Substitutions in a minibinder directed at a fungal nitroreductase domain

The target is a nitroreductase domain-containing protein from leotiomyceta: MSTLQTFQASMLQRRTVYNLQGNSPISNAEIQDIIRHALLHVPSSFNSQSTRIVLLVGHEHAALWDIVKDVLSGIVPGQAFATTEKKLESFQRAYGTILFFEDQSTIRDYQNRFPLYADRFPVWASESSGMHQYAIWTALACQDLGANLQHYNPLIDDLVTARWNLPQDWKLAAQMVIGTPTRPPGVKTFQPLEERFRTYGEIL

The starting design is an 82-residue minibinder: MFFFSDYDDDEGPLGDFLDFLEYLIEERGGGIVDEDSPEFKIFMELAKAAAEIISRTKDIELAKDLYQLVLDAFEALKKLQQ

The predicted pose of the binder on its target:
């Protein structure tokens, strides 16, 4: 296969997978190497490298989902919480969770250095965070590790920061649940490409 | 419409809020609610506004109050349509 065909096969293989079990086909060291590779090679505006990542495994992964359950149990009223609790327990039964943050001190430093772009750096940091998430997700899928992406931030931010004694300037962007898939992903549907893509400059 | 789950991506507390709305409509609505009615459309705009705030806030008590607001509004809609 060509380099392009290999890359496109990897894009096809990456899917949201919710049915995950509490093991991994690769070691923690291999997961860490995937994360390091992304931190080194995913681009950022002005090469700011503002993304920060925490990998939670074992009882620390379980502790995260206890935090989320505690928060949501106080929010979702009555019997409606039963559905939420079941979902959160399924994430807790997975192998681990990758937390994605953007370092606000780095972003402020770039805002101060380039004040004409000050309101752009947070948006560009978010775009870089998405590129890190996609790259890691795709690399994990290539190693048969399933994942899904969650956004319980900012409701959980203060508790997460306190639990792992993280810098206050690390703003939580996402939580990626990882584990060995137990079921295929759901059916994916597509909007028409002609509504999403145009070419200009072709002759005749 | 803004509450469809994306089978490829899931939005944390937005997903839980959408499950809550489904619970209201299916379990507490009991087939009484006319989803084509102007009253239901107004309710869905309220629910949309609540979802926007819930997905962005650090204030757990505000999120709780918004869930309760949507519940109370749905119960009022049911009484109106009975």
């Amino acid at each position: 296969m060509s380099t392009l065909q290999t890359f496109q096969a990897s894009m096809l293989q990456r899917r949201t997978v919710y049915n995950l079990q509490g093991n991994s086909p690769i070691s923690n060291a291999e997961i860490q190497d995937i994360i390091r590779h992304a931190l080194l090679h995913v681009p950022s505006s002005f090469n700011s490298q503002s993304t920060r990542i925490v990998l939670l495994v074992g009882h620390e992964h379980a502790a995260l989902w206890d935090i989320v359950k505690d928060v949501l149990s106080g929010i979702v009223p009555g019997q409606a919480f039963a559905t939420t609790e079941k979902k959160l327990e399924s994430f807790q039964r997975a192998y681990g969770t990758i937390l994605f943050f953007e370092d606000q001190s780095t972003i402020r430093d770039y805002q101060n250095r380039f004040p004409l772009y000050a309101d752009r750096f947070p948006v560009w940091a978010s775009e870089s965070s998405g590129m890190h998430q996609y790259a890691i997700w795709t690399a994990l899928a290539c190693q048969d590790l399933g994942a899904n992406l969650q956004h319980y931030n900012p409701l959980i931010d203060d508790l997460v920061t306190a639990r792992w004694n993280l810098p206050q300037d690390w703003k939580l962007a996402a939580q990626m649940v990882i584990g060995t898939p137990t079921r295929p992903p759901g059916v994916k549907t597509f909007q028409p490409l002609e509504e999403r893509f145009r070419t200009y400059g072709e002759i005749l | 419409m803004f509450f469809f789950s994306d089978y490829d991506d899931d939005e944390g507390p937005l997903g839980d809020f959408l499950d809550f709305l489904e619970y209201l409509i299916e379990e507490r609505g009991g087939g009484i609610v006319d989803e084509d009615s102007p009253e239901f459309k107004i309710f869905m705009e309220l629910a949309k506004a609540a979802a926007e705030i819930i997905s962005r806030t650090k204030d757990i008590e505000l999120a709780k109050d918004l869930y309760q607001l949507v519940l109370d509004a749905f119960e009022a809609l049911k009484k109106l349509q009975q």

The site combines a largely nonpolar patch, from target V71 to A80, with polar T84 and K87 and a stretch from H151 to D158. Binder helix 3 lies against target I75, and helix 1 runs past target A80, T84 and Y152, preceded by an acidic loop. All structures are models, and every effect on binding is judged from the computed interface, without measurement. Each mutant is compared with the working design, the best obtained up to that point.

Combining D8L, E11Q, F20E and K58R gives a predicted loss. Binder F20 packs on target P77 and A80, whereas E20 leaves P77 and hydrogen-bonds to F81 and T84 in a shifted pose. Binder R58 adds a salt bridge to target D157, and positions 8 and 11 contribute little either way. Losing the ring may be the cost, but it is not isolated here.

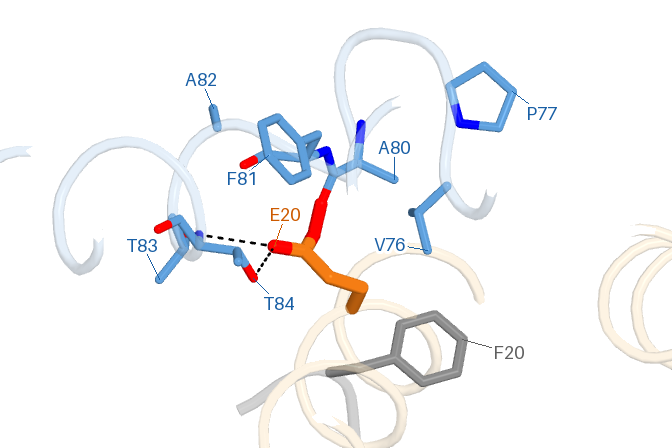
F20E near target V76, P77, A80, F81 and T84, with the old side chain gray, the new one orange and target residues blue. In every panel, a dashed line is a polar contact in that particular model; the text follows the consensus of the predictions, so the two can differ.

P13N, in helix 1, is predicted to stabilize the complex and enters the working design. The asparagine keeps proline's packing on target Y152 and L155 and adds a backbone-to-backbone hydrogen bond with H151. Proline has no amide hydrogen, so replacing it plausibly frees the main chain to pair with the target.

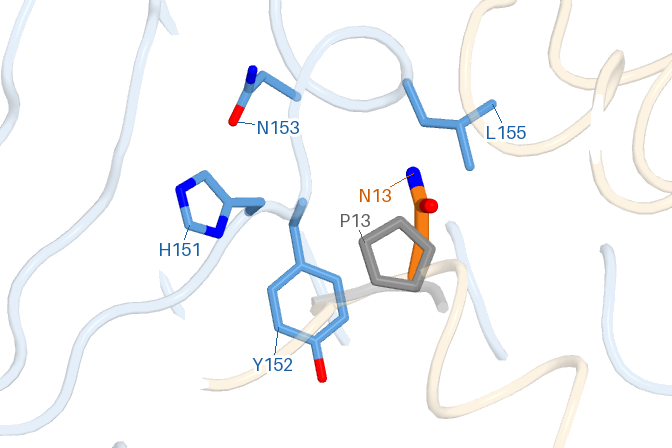
P13N with target H151, Y152, N153 and L155.

F20I scores below the working design. The isoleucine packs on target V76 instead of P77 and A80, and binder D19 loses its salt bridge to target K87. A short, branched side chain apparently cannot cover the surface that the ring spans.

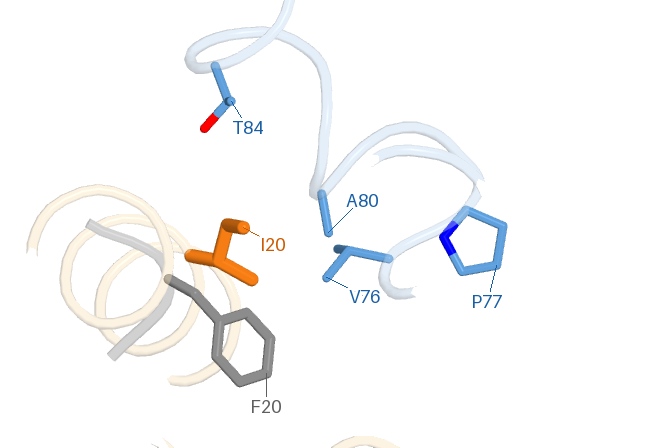
F20I with target V76, P77, A80 and T84.

K64F, in helix 3, brings a large predicted loss. The lysine packs on target I75, but the mutant cannot be placed reliably on the target, so no new contacts can explain the result. A rigid ring may fit poorly where a flexible chain lay.

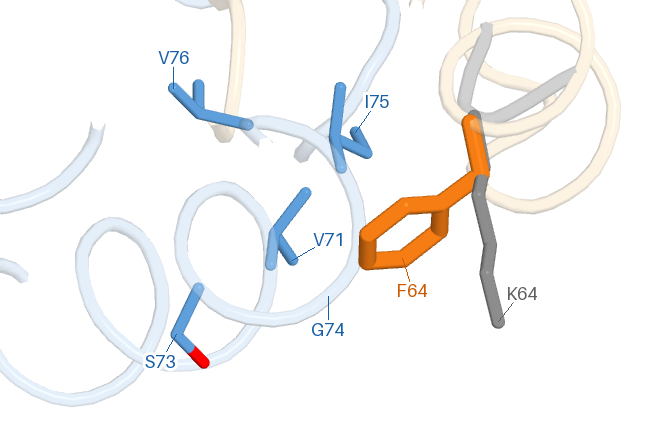
K64F, laid onto the earlier design's pose, near target V71, G74, I75 and V76.

Y7D, in the loop, yields a predicted gain and is carried forward. Both residues only graze target T16, and the aspartate also brushes Y18, so direct contacts explain little. The benefit may be indirect, since binder N13 gains a hydrogen bond to the backbone of target Y152 and binder A63 now packs on target L155.

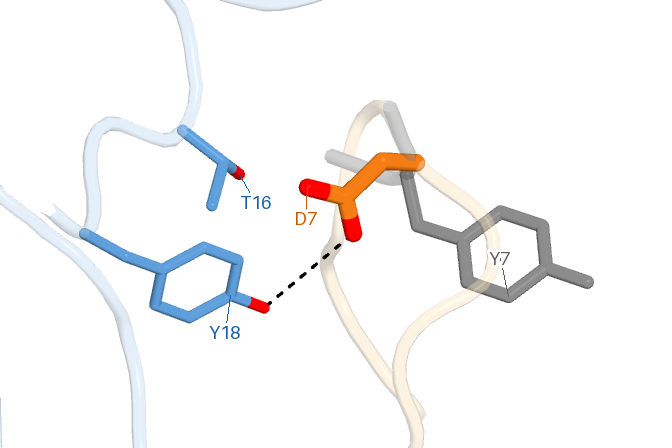
Y7D with target T16 and Y18.

The mutant carrying D6E, D9I, E11D and N13I scores level with the working design and is not retained. Position 6 gives up salt bridges to target R14 and K188, while positions 9 and 11 leave target Y18. Binder I13 loses hydrogen bonds to target Y152 and N153 but packs on L72 and keeps the main-chain bond to H151, consistent with that bond mattering more than the side chain.

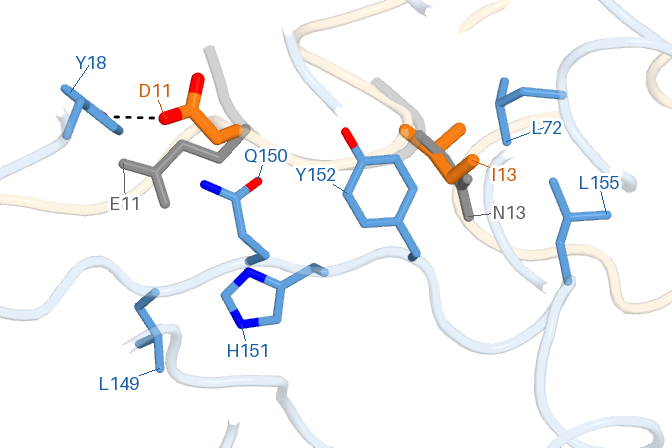
N13I and E11D with target Y18, L72, Q150, H151, Y152 and L155.

Together, I54A, I60V, Y67Q and L71E are predicted to destabilize the complex greatly. In helix 3, V60 no longer reaches target V71, Q67 loses target V76 and P77, and E71 leaves target P77; position 54 remains marginal. Smaller or more polar side chains probably cover this nonpolar patch poorly, though no single substitution can be blamed.

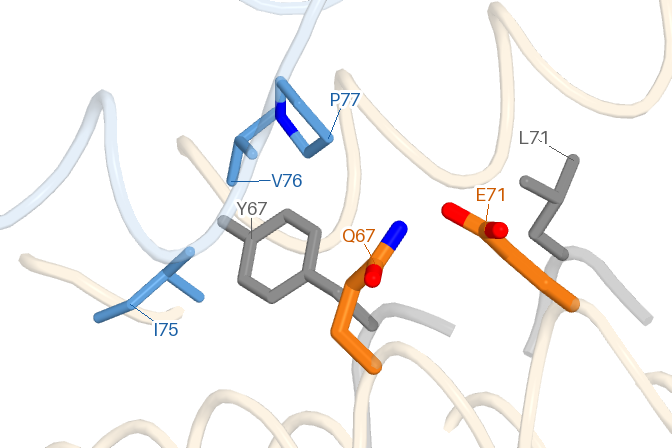
Y67Q and L71E with target I75, V76 and P77.

S5N leaves predicted binding essentially unchanged and is set aside. The loop serine only skims target T16 and Y18, and the asparagine finds no lasting partner.

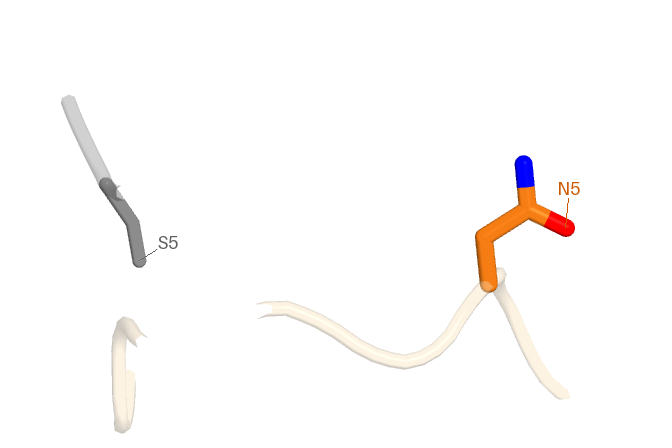
S5N, with the old binder laid onto the new pose and no target residue close enough to draw.

S55E, in helix 2, is likewise neutral in the prediction. Either side chain sits at the fringe of target N153 and P154, where the added charge forms no salt bridge.

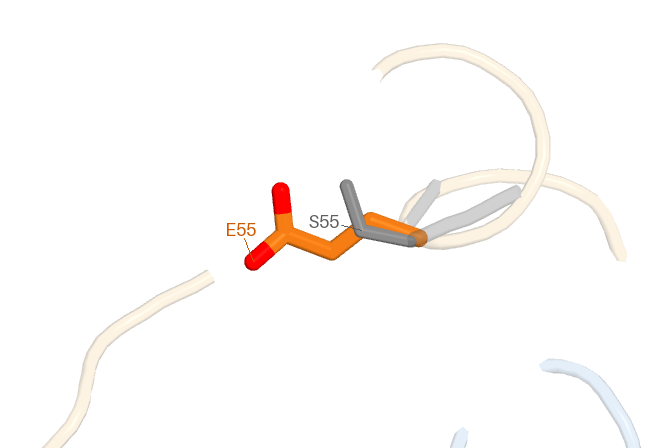
S55E, with no target residue close enough to draw.

A large predicted loss follows from D6Q, G12D, G15E and K58I. Binder Q6 lacks the salt bridges to target R14 and K188, and I58 keeps packing on target P154 but cannot pair with D158. Binder D12 exchanges glycine's backbone bond to target Q150 for packing on H151, while position 15 stays peripheral. Lost charge pairs and a less flexible loop could both contribute.

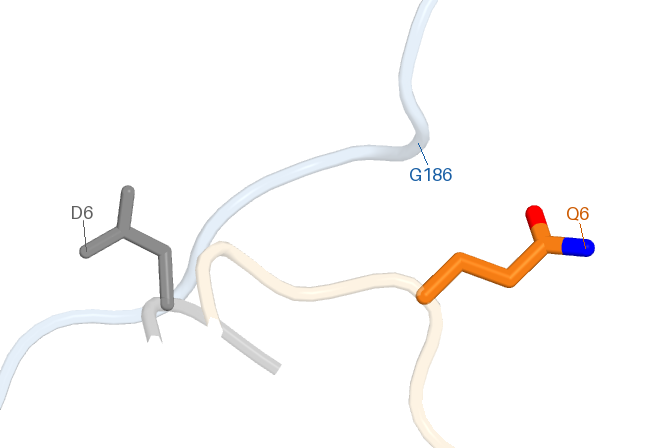
D6Q near target G186, with the old binder laid onto the new pose.

With D10P, D16H, K58L and I60F, the design scores far below the working design. Binder H16 packs more widely, reaching target L72 and L88, and F60 adds target G74, while position 10 remains marginal. However, the salt bridges from position 16 to target K87 and from position 58 to target D158 both disappear. Extra packing evidently does not ensure a better interface, although the cause is unresolved.

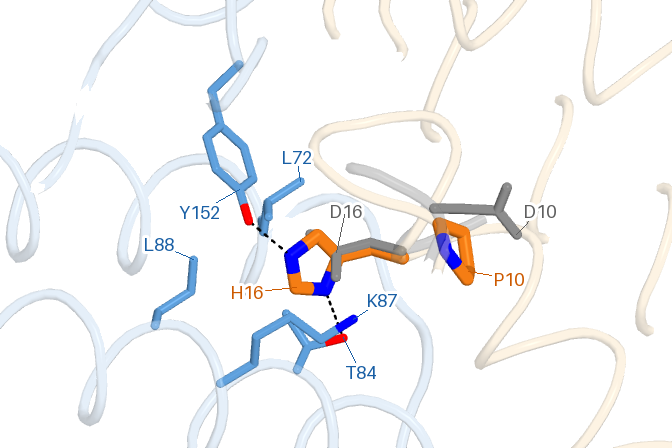
D16H and D10P with target L72, T84, K87, L88 and Y152.

L71A makes no appreciable predicted difference and is not kept. The alanine loses leucine's packing on target P77, so that contact seems dispensable, and its loss is unlikely to explain the earlier mutant containing L71E.

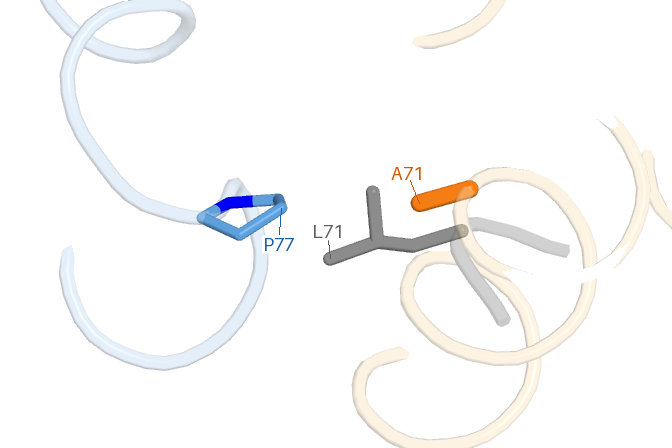
L71A with target P77.

F20L is predicted to destabilize the complex strongly. The leucine holds target A80 but not P77, and binder Y23 slips from target A80 to Q79. Every replacement tried at position 20 loses target P77, suggesting that the shape and reach of the ring matter beyond hydrophobicity.

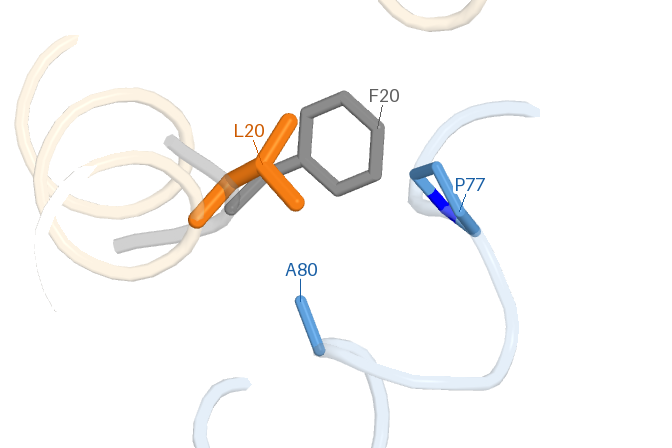
F20L with target P77 and A80.

D59N scores on a par with the working design. This loop position hardly meets target L155 in either form, and its charge appears unimportant.

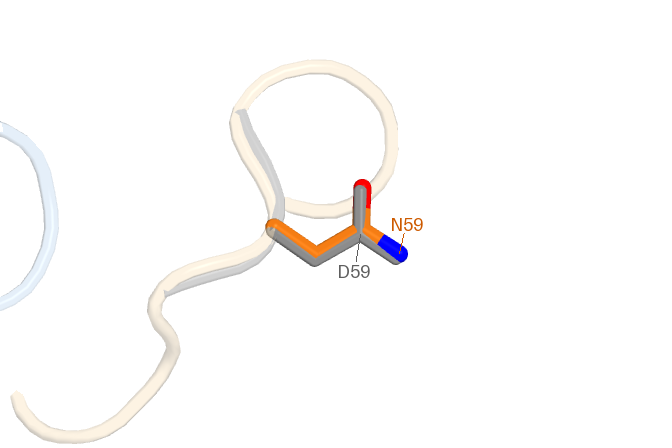
D59N, with no target residue close enough to draw.

For R56Q, in helix 2, the prediction is again flat. Arginine and glutamine both only brush target P154, leaving little to lose, and the working design stands.

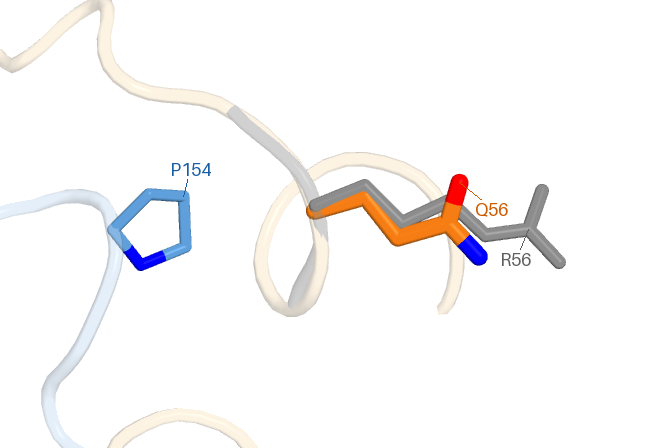
R56Q with target P154.

Y67F produces a predicted loss. The ring still packs on target I75, V76 and P77, so local contacts do not reveal why the hydroxyl matters. Farther away, binder N13 loses its hydrogen bonds to the backbone of target Y152 and N153, which may reflect a small change in how the binder sits.

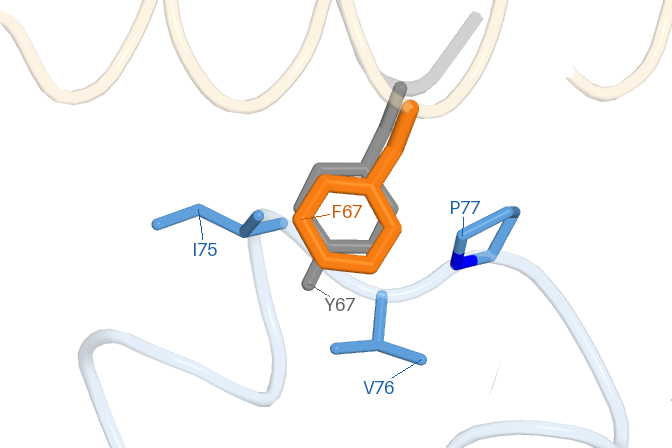
Y67F with target I75, V76 and P77.

The combination of D6E, D9F, D16V and R56K scores above the working design and replaces it. Binder F9 moves from target Y18 to pack on W137, L149 and H151, which isoleucine at this position only grazed. Binder E6 trades its salt bridges for packing on target K188 and a hydrogen bond to T189. Binder V16 keeps only packing on target T84, and K56 stays marginal. The new aromatic contact is an attractive explanation, but the substitutions are not separated.

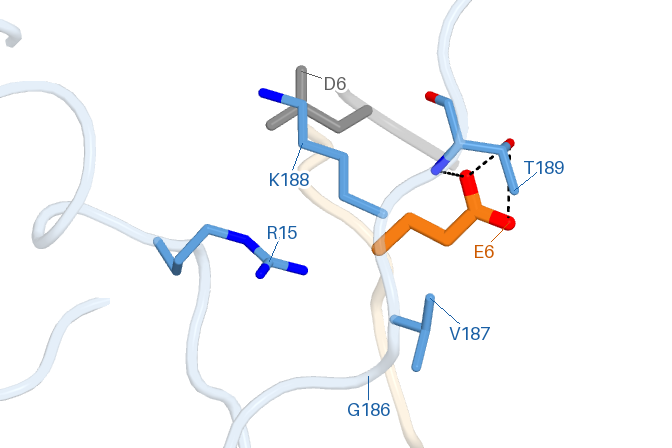
D6E near target R15, G186, V187, K188 and T189, with the old binder laid onto the new pose.

This mutant is the best overall, scoring far above the start with a confidently predicted interface. It carries D6E, Y7D, D9F, P13N, D16V and R56K: MFFFSEDDFDEGNLGVFLDFLEYLIEERGGGIVDEDSPEFKIFMELAKAAAEIISKTKDIELAKDLYQLVLDAFEALKKLQQ

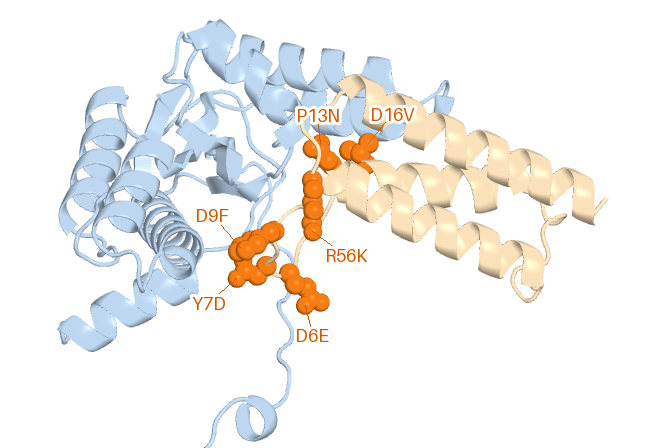
The final complex, with the target pale blue, the binder pale orange and side chains that differ from the start as orange spheres.

The predictions favor a binder that covers the target's I75 to A80 patch with phenylalanine at position 20 and tyrosine at 67, supported by I60 and K64. At position 13 they favor a residue whose backbone can bond to target H151, with asparagine also reaching the backbone of Y152 and N153. In the final model, the loop presents acids to basic target residues, with binder D7 pairing with R14 and K188 and binder D10 with K87, while binder F9 rests on target W137, L149 and H151. Binder K58 pairs with target D158, and keeping it is prudent, although it is never varied alone.

Binder positions 55, 56, 59 and 71 tolerate the single substitutions tried, and position 16 need not be acidic in the final context. The predictions argue against proline at 13, aliphatic replacements at 20, phenylalanine at 64 and removal of the hydroxyl at 67.